Reading a Nanobody Interface on Immunity Protein 50, Step by Step

One aspartate gives this site its character. It sits on a strand of the target, a negative charge among aromatic and greasy neighbors, and a binder has to satisfy that charge while also covering the oily surface around it. The target is Immunity protein 50 from the bacterium Flavobacterium terrigena, and the chain used here may be one domain of it.

Target sequence: MLAPKNIGNSFYMIEEILNRYESFSDSLISKICYERSNQNDGKIEVFIRCMNAYNDYQFESIKLVLTDVIEFRLIENNPFSALVVNSALLIKQDDFIIIDFFPDIFNEGLKLNSESDFMIRAKGINYQVLK

The binder is a nanobody, a single antibody domain that reaches its target mainly through three loops, CDR1, CDR2 and CDR3. Residues in both chains are numbered sequentially.

Starting nanobody: QVQLVESGGGLVQAGGSLRLSCAASGITVSSYIMGWYRQAPGKERELVAGIMHFTGSAYYADSVKGRFTISRDNAKNTVYLQMNSLKPEDTAVYYCAARRPGSEEYDYWGQGTQVTVSS

A model of the two together, with the target as the first chain:
Amino acid sequence: MLAPKNIGNSFYMIEEILNRYESFSDSLISKICYERSNQNDGKIEVFIRCMNAYNDYQFESIKLVLTDVIEFRLIENNPFSALVVNSALLIKQDDFIIIDFFPDIFNEGLKLNSESDFMIRAKGINYQVLK
Amino acid sequence: QVQLVESGGGLVQAGGSLRLSCAASGITVSSYIMGWYRQAPGKERELVAGIMHFTGSAYYADSVKGRFTISRDNAKNTVYLQMNSLKPEDTAVYYCAARRPGSEEYDYWGQGTQVTVSS
């Protein structure tokens, strides 16, 4: 079976996710799964409830799938701050995708937080809507 | 006890303006996703506008974009809905509502305020 094309993991998929889910504003992370395969690099699945701007801002549950994970940081601090996402930064940098669930927030936008409690660097990203 | 109290409704001619207020007590509006909903007789309650708790970014139903503006005054713990260029189709009871991040259900609703737009 052929691996998914990287076209879906580039600007198109990032833009689709950010626009549909409003950069995960006011979202809630419920589950995080990390998996390694002998045949593949690491995979992280993030289960998140987020508002769908294309459906009257109703919350829906989705699974973000980060593939070929290069590095990630996950630090459990106060349970309140670890579960609620105020806004996430999702960018492409060279051949990598970075999602930072606790970015630095400024008037001019979001910036990578070198001390983020939850960030993932990976080669691919996609999502599935859950029921 | 949490209360959301709407005010500012009334009778207005088409093309006119009204400003609705939602005064909250028992909660802090900046900790909730605040919204305005409306229900006309015989119709289902529908989204009008909302404001995200963290960023304060506003969002709107297509039918009111460009005519209505939601805003939040954290110091007064109050949410507003400025309604301009009103149409008879905007006639409804308007409700203020609050929900938490990630919640599909609304935690609190106001009693509603009637807006009637005459031809």
């Amino acid at each position: 079976m052929l691996a998914p094309k990287n076209i879906g993991n580039s600007f198109y998929m990032i833009e689709e996710i950010l626009n549909r889910y409003e950069s995960f504003s006011d979202s809630l992370i419920s589950k995080i799964c990390y998996e390694r395969s002998n045949q593949n690099d690491g995979k992280i699945e993030v289960f998140i409830r987020c508002m769908n701007a294309y459906n009257d801002y109703q919350f829906e549950s989705i699974k973000l799938v980060l593939t070929d994970v290069i590095e990630f940081r996950l630090i459990e601090n106060n349970p309140f701050s670890a579960l609620v996402v105020n806004s996430a930064l999702l960018i492409k940098q060279d051949d990598f995708i970075i999602i930072d669930f606790f970015p630095d927030i400024f008037n001019e936008g979001l910036k990578l937080n070198s001390e983020s409690d939850f960030m993932i660097r990976a080669k691919g990203i996609n999502y599935q809507v859950l029921k | 006890q949490v209360q959301l109290v709407e005010s500012g409704g009334g009778l207005v001619q088409a093309g006119g303006s009204l400003r609705l207020s939602c005064a909250a007590s028992g909660i802090t509006v900046s900790s909730y996703i605040m919204g305005w909903y409306r229900q006309a007789p015989g119709k289902e309650r529908e989204l009008v506008a909302g404001i995200m708790h963290f960023t304060g970014s506003a969002y709107y139903a297509d039918s009111v974009k460009g005519r209505f503006t939601i805003s939040r005054d954290n110091a007064k713990n109050t949410v507003y809905l400025q309604m301009n260029s009103l149409k008879p189709e905007d006639t409804a009871v308007y409700y203020c509502a609050a929900r938490r991040p990630g919640s599909e259900e609304y935690d609190y609703w106001g009693q509603g305020t009637q807006v009637t737009v005459s031809s």

The aspartate is the target's Asp26. Around it on strands lie Arg49, Met51, Tyr57, Phe59 and Ile105, with Glu22, Asp56 and Asn86 on nearby loops. In the starting model, the nanobody's His53 and Gly102 both hydrogen-bond to Asp26, Met52 and Phe54 cover greasy patches on either side, and Tyr59 stacks against Tyr57.

Nothing here was measured: the structures are computer models, and each verdict on binding is a prediction drawn from them. Each step starts from the running best, and its mutations are kept only if the prediction improves.

Step 1 is phenylalanine 54 to lysine, in CDR2. The phenylalanine rests on the target's Asn86 and Ile105. The mutation is expected to reduce affinity by a wide margin, so it is dropped. The model finds no reliable placement for the variant, so there are no new contacts to read and the cause stays open.

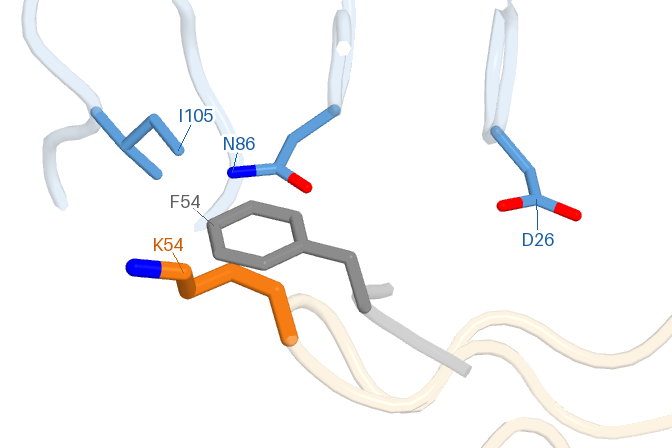
Phenylalanine 54 to lysine, with the old side chain in gray, the new one in orange and the target's Asp26, Asn86 and Ile105 in blue. Dashes in these pictures mark polar contacts in a single prediction; the text counts only contacts that most of the models share.

Step 2 is arginine 100 to aspartate, in CDR3. The arginine only grazes the target's Phe59. The variant is expected to be a weaker binder, and the running best is unchanged. Asp100 makes no lasting contact, the whole pose moves, and Arg99 loses its hydrogen bond to the backbone of Tyr57. A likely reason is charge: the target is acidic here, and the mutation replaces a positive charge with a negative one.

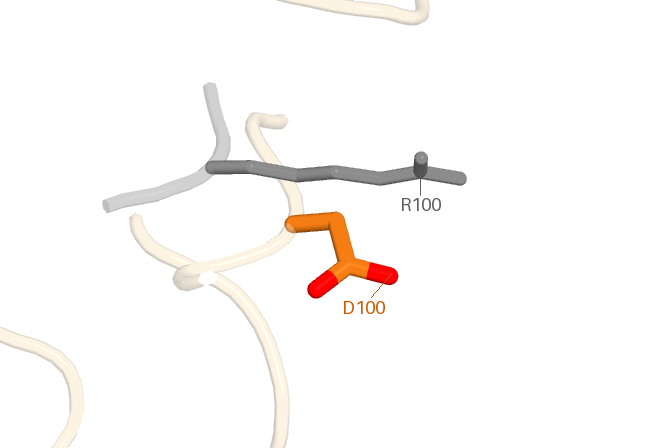
Arginine 100 to aspartate, with no target residue close enough to be drawn.

Step 3 is tyrosine 59 to methionine. This CDR2 tyrosine packs on the target's Tyr57, ring near ring. With methionine, the design is expected to be a much weaker binder, and the tyrosine stays. No trustworthy pose emerges, but the loss of an aromatic partner for Tyr57 is a plausible cause.

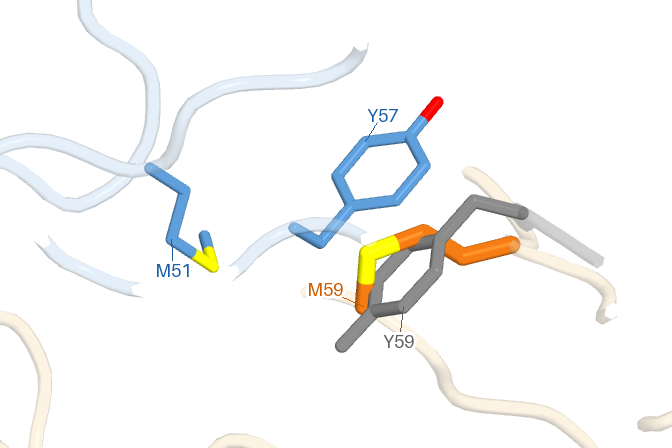
Tyrosine 59 to methionine, near the target's Met51 and Tyr57.

Step 4 is arginine 99 to tyrosine, in CDR3. The arginine's side chain hydrogen-bonds to the backbone of Tyr57 and also lies against Phe59. A large drop in affinity is expected, and the mutation is not kept. The model cannot place the variant with confidence. Tyrosine lacks arginine's positive charge, which may matter beside so acidic a site.

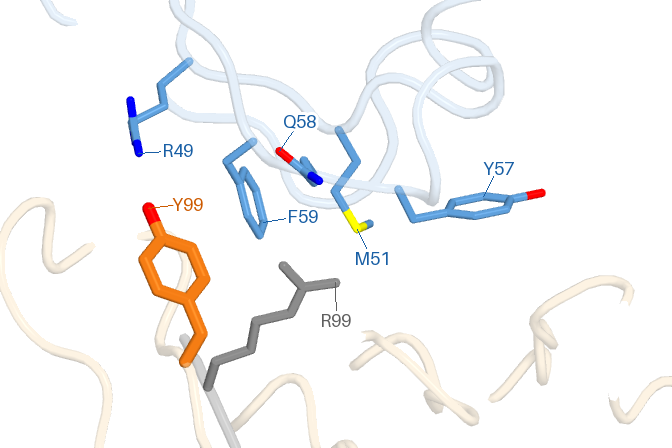
Arginine 99 to tyrosine, near the target's Arg49, Met51, Tyr57, Gln58 and Phe59.

Step 5 returns to position 100, with arginine 100 to phenylalanine in place of the residue that grazes Phe59. The mutation is expected to reduce affinity, and the arginine remains. Phe100 finds no steady partner on the target. Elsewhere, Arg99 loses its bond to Tyr57, Pro101 comes away from Asp26, and the binder's Asp62 ends up near the target's Asp56, like charge facing like. Both replacements tried here remove a positive charge, which may be the common thread.

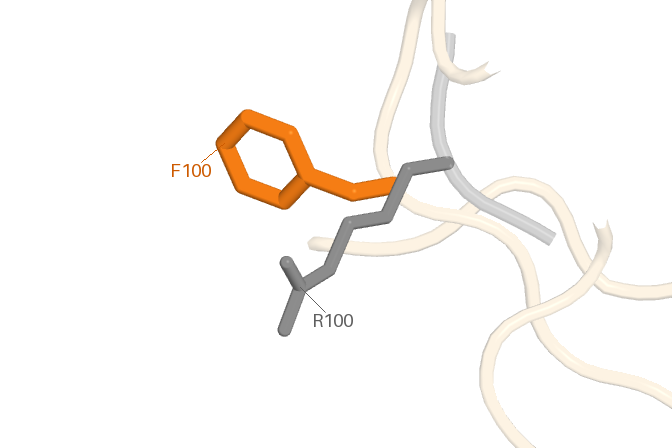
Arginine 100 to phenylalanine, with no target residue close enough to be drawn.

Step 6 is glycine 102 to valine. This CDR3 glycine works through its backbone, which hydrogen-bonds with the backbone of Asp26 and also to Arg49. The variant is expected to be a far weaker binder, and glycine is retained. There is no dependable pose, but valine adds bulk where there was no side chain, and that may crowd a close backbone contact.

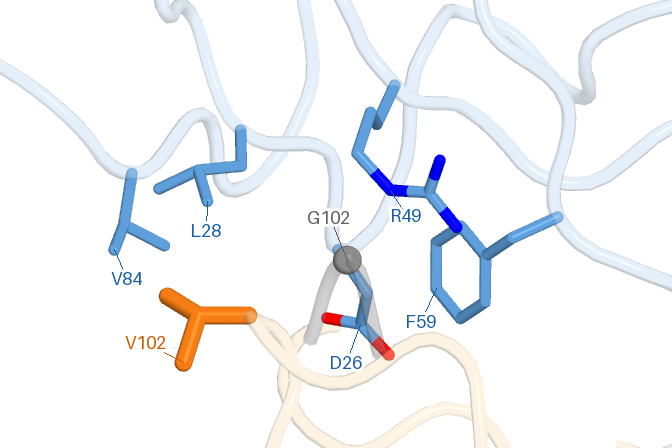
Glycine 102 to valine, laid onto the earlier design's pose, near the target's Asp26, Leu28, Arg49, Phe59 and Val84.

Step 7 is arginine 99 to isoleucine, replacing the side chain that bonds to the Tyr57 backbone and covers Phe59. It is expected to reduce affinity, so arginine stays. Ile99 merely skims Phe59. Isoleucine has neither the charge nor the hydrogen-bonding ability of arginine, which probably contributes.

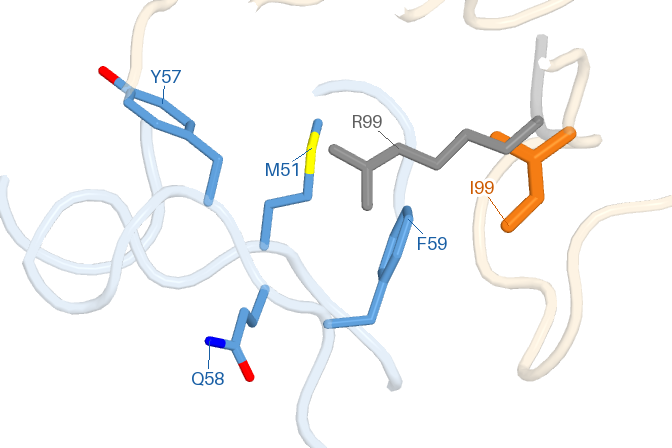
Arginine 99 to isoleucine, near the target's Met51, Tyr57, Gln58 and Phe59.

Step 8 is tyrosine 59 to serine, at the residue that stacks on Tyr57. Affinity is expected to fall sharply, and the mutation is discarded. The prediction settles on no clear pose. Serine is small and polar, so it offers little to an aromatic neighbor.

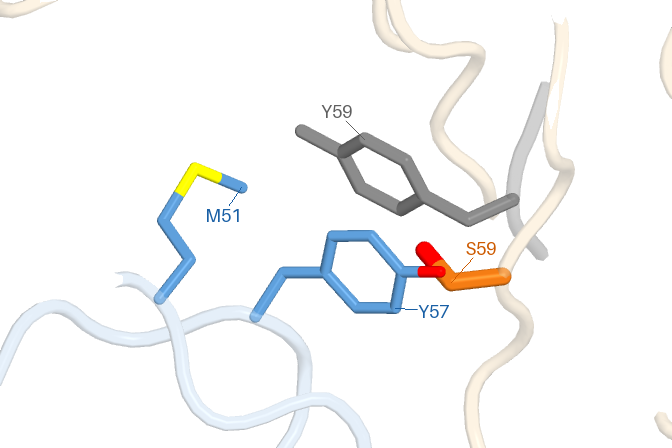
Tyrosine 59 to serine, near the target's Met51 and Tyr57.

Step 9 combines threonine 55 to isoleucine, tyrosine 59 to serine and arginine 99 to tyrosine. Thr55 only brushes the target's Ser87, while Tyr59 and Arg99 hold Tyr57 and Phe59 as before. The triple variant is expected to be a much weaker binder, and none of it is kept. The model gives no usable pose. The changes at 59 and 99 were each predicted to be harmful alone, so this step says little about isoleucine 55.

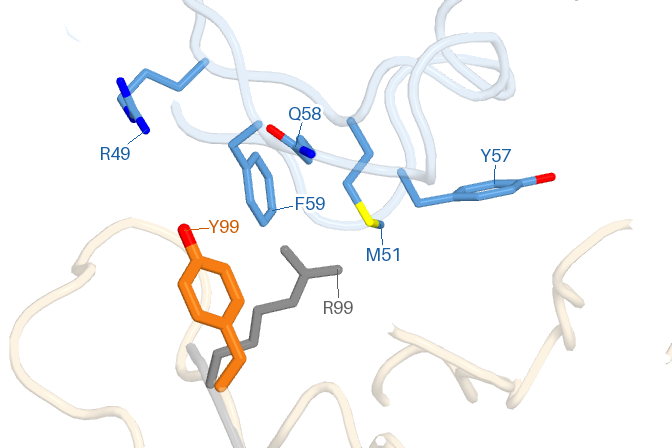
Arginine 99 to tyrosine from the triple variant, laid onto the earlier design's pose, near the target's Arg49, Met51, Tyr57, Gln58 and Phe59.

Step 10 is isoleucine 33 to methionine, in CDR1. The isoleucine packs on Asp26 and Phe59. Affinity is expected to be about the same, so the running best keeps isoleucine. Met33 still covers Asp26 but leaves Phe59, which the binder's Glu104 now covers instead. One greasy side chain has replaced another, which may be why so little changes.

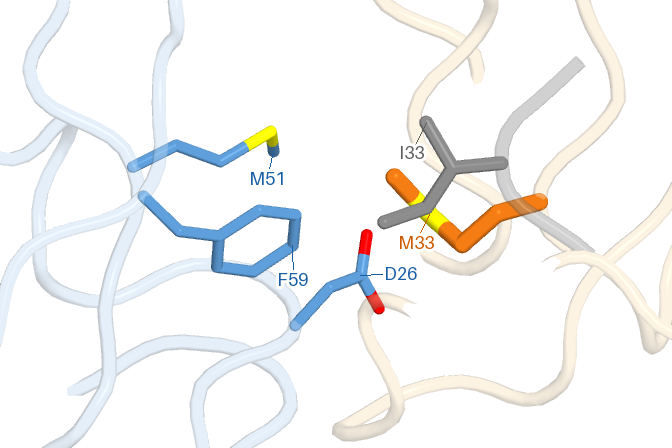
Isoleucine 33 to methionine, near the target's Asp26, Met51 and Phe59.

Step 11 changes three CDR2 residues: histidine 53 to tyrosine, phenylalanine 54 to tyrosine and tyrosine 59 to histidine. His53 bonds to Asp26 through both backbone and side chain, Phe54 covers Asn86 and Ile105, and Tyr59 covers Tyr57. Together they are expected to reduce affinity greatly, and all three are dropped. No pose can be trusted, and the blame cannot be divided among them.

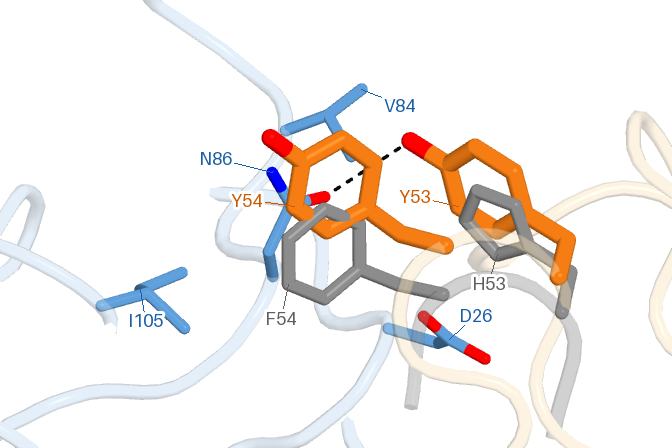
Histidine 53 to tyrosine and phenylalanine 54 to tyrosine, near the target's Asp26, Val84, Asn86 and Ile105.

Step 12 joins phenylalanine 54 to tyrosine, glycine 102 to alanine and serine 103 to tryptophan. Phe54 and Gly102 have the roles already described, and Ser103 lightly touches Arg49 and Phe59. The result is expected to be a far weaker binder, and the running best stands. The model is again unsure of the pose. Added bulk at 102 and 103 could be disruptive, but nothing here separates the three.

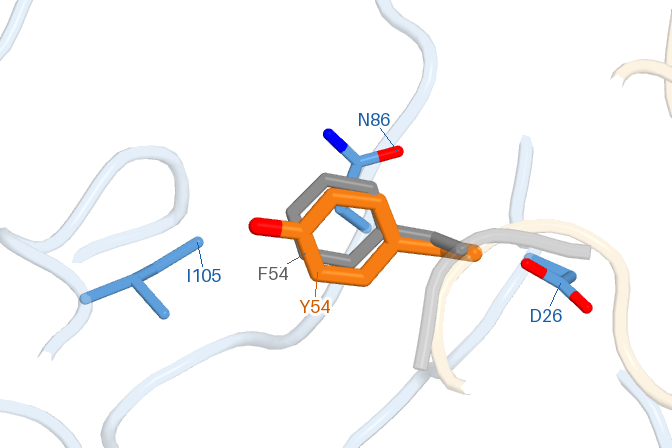
Phenylalanine 54 to tyrosine from the triple variant, near the target's Asp26, Asn86 and Ile105.

Step 13 is isoleucine 33 to valine, at the CDR1 residue on Asp26 and Phe59. The variant is expected to bind about as well as the running best, so it is not adopted. Val33 keeps Asp26 and lets go of Phe59, while Tyr59 gains Met51 and Glu104 covers Phe59. As with methionine, the new side chain is still greasy, and gains elsewhere may offset the losses.

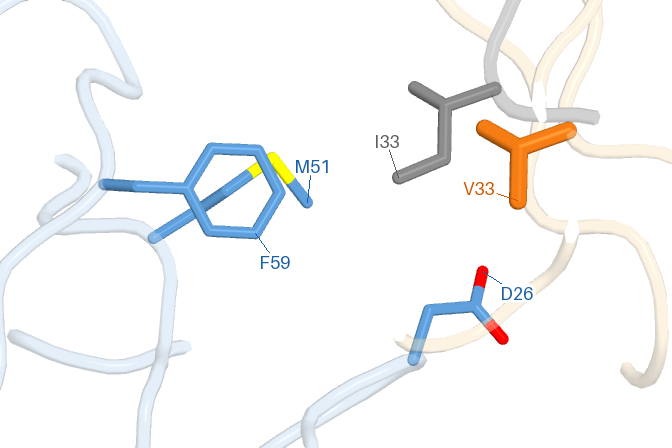
Isoleucine 33 to valine, near the target's Asp26, Met51 and Phe59.

Step 14 brings methionine 52 to phenylalanine, phenylalanine 54 to lysine and serine 103 to arginine. Met52 packs on Glu22, Ser25, Met51 and Tyr57, Phe54 on Asn86 and Ile105, and Ser103 hardly touches anything. This trio is expected to enhance affinity, and it becomes the running best. Phe52 covers Glu22, Ser25, Asp26 and Met51, Lys54 keeps Asn86 but not Ile105, and Arg103 just grazes Phe59. Two new positive charges may suit this acidic surface, though the step cannot say which mutation helps. Lysine 54, predicted to be harmful alone, is evidently tolerated in this company.

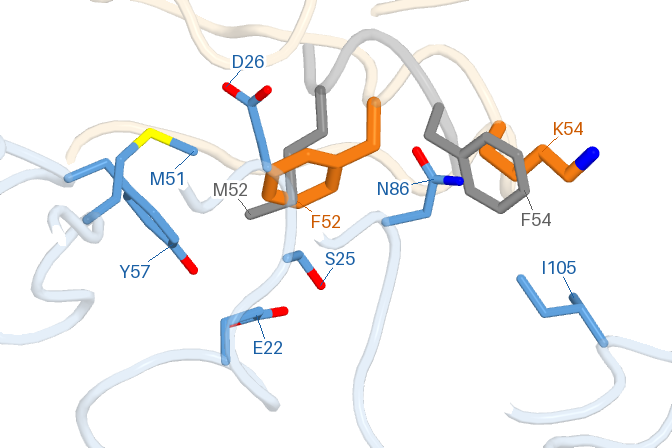
Methionine 52 to phenylalanine and phenylalanine 54 to lysine, near the target's Glu22, Ser25, Asp26, Met51, Tyr57, Asn86 and Ile105.

Step 15 tests tyrosine 59 to serine in the new background, where the tyrosine touches both Met51 and Tyr57. The change is expected to make a much weaker binder, and tyrosine stays. No firm pose is found. The likely reason is the same as before: a small polar side chain cannot replace the ring.

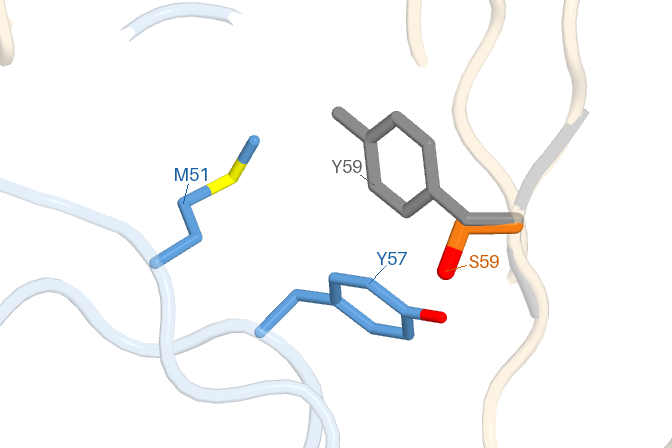
Tyrosine 59 to serine, laid onto the earlier design's pose, near the target's Met51 and Tyr57.

Step 16 is histidine 53 to serine. In the running best, His53 has lost its bonds to Asp26 and only skirts Asn86. Serine is expected to enhance affinity, and it is carried forward. Ser53 hydrogen-bonds to Asp26 through both backbone and side chain, and Ile33 regains Phe59 and adds Met51, although Arg99 gives up a salt bridge with Asp26. A small polar residue seems to suit this spot beside the aspartate.

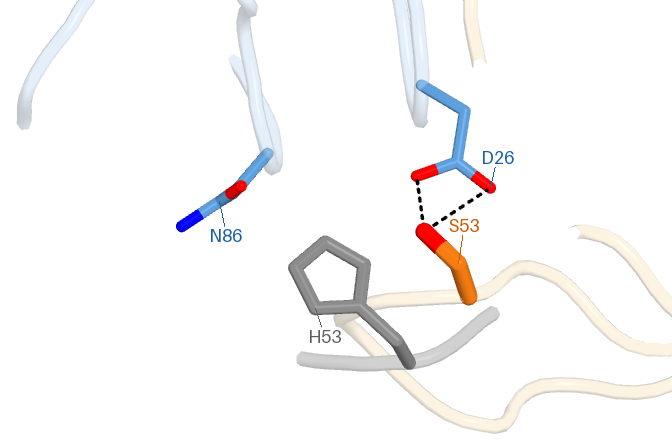
Histidine 53 to serine, near the target's Asp26 and Asn86.

Step 17 is isoleucine 33 to glycine, removing a side chain that packs on Asp26, Met51 and Phe59. The variant is expected to be a stronger binder, and it becomes the running best. Gly33 scarcely meets Asp26, Leu47 moves from Asp56 to Tyr57, and two hydrogen bonds, from Arg99 and Gly102, disappear. These contacts do not explain the gain.

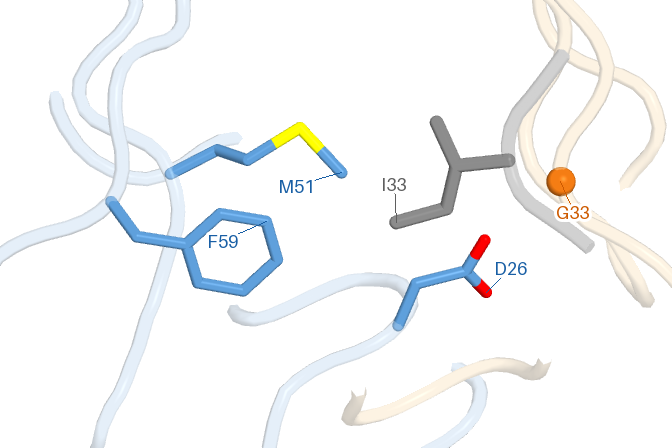
Isoleucine 33 to glycine, near the target's Asp26, Met51 and Phe59.

Step 18 is glycine 33 to glutamate, at the position now just touching Asp26. A steep loss of affinity is expected, and glycine is kept. The model offers no confident placement. A negative charge brought close to Asp26 would be expected to repel it.

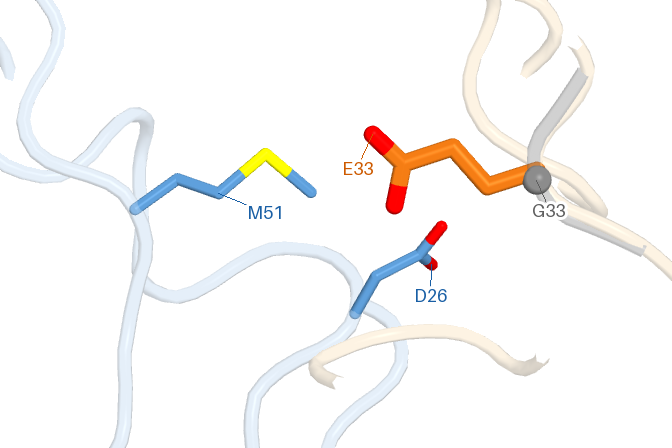
Glycine 33 to glutamate, laid onto the earlier design's pose, near the target's Asp26 and Met51.

The overall best is therefore the design from step 17, which carries glycine 33, phenylalanine 52, serine 53, lysine 54 and arginine 103. It is predicted to bind far better than the starting nanobody, with a confidently modelled interface.

Final nanobody: QVQLVESGGGLVQAGGSLRLSCAASGITVSSYGMGWYRQAPGKERELVAGIFSKTGSAYYADSVKGRFTISRDNAKNTVYLQMNSLKPEDTAVYYCAARRPGREEYDYWGQGTQVTVSS

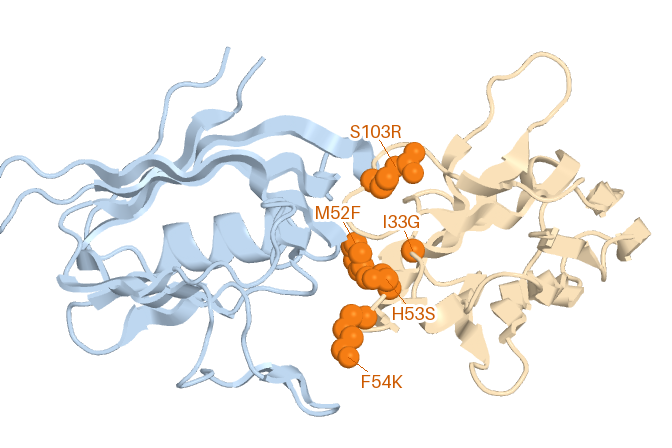
The whole final complex, with the target in pale blue, the binder in pale orange and the side chains that differ from the start as orange spheres.

What does this target want from a binder? The predictions favor meeting Asp26 with small residues and backbone: serine at 53, which bonds to it twice, and glycine at 102, where neither valine alone nor alanine in a group was tolerated. They favor an aromatic ring at 59 against Tyr57, since methionine and serine both fail there. Arginine is preferred at 99, where it covers Phe59, and at 100, where its contact is slight but both replacements weaken the prediction.

Phenylalanine at 52 makes the broadest contact in the final model, reaching Glu22, Ser25, Asp26, Met51 and Tyr57. Its benefit arrived together with lysine 54 and arginine 103, so the three are best treated as a set. Lysine 54 in particular looked poor without the others. In the final model Glu104 also forms a salt bridge with Arg49, the positive residue in this acidic neighborhood.

Position 33 tolerates greasy side chains and does best with glycine, for reasons the contacts leave unclear. The main things to avoid are negative charge near Asp26, as at 33, bulk at 102, and the loss of the ring at 59.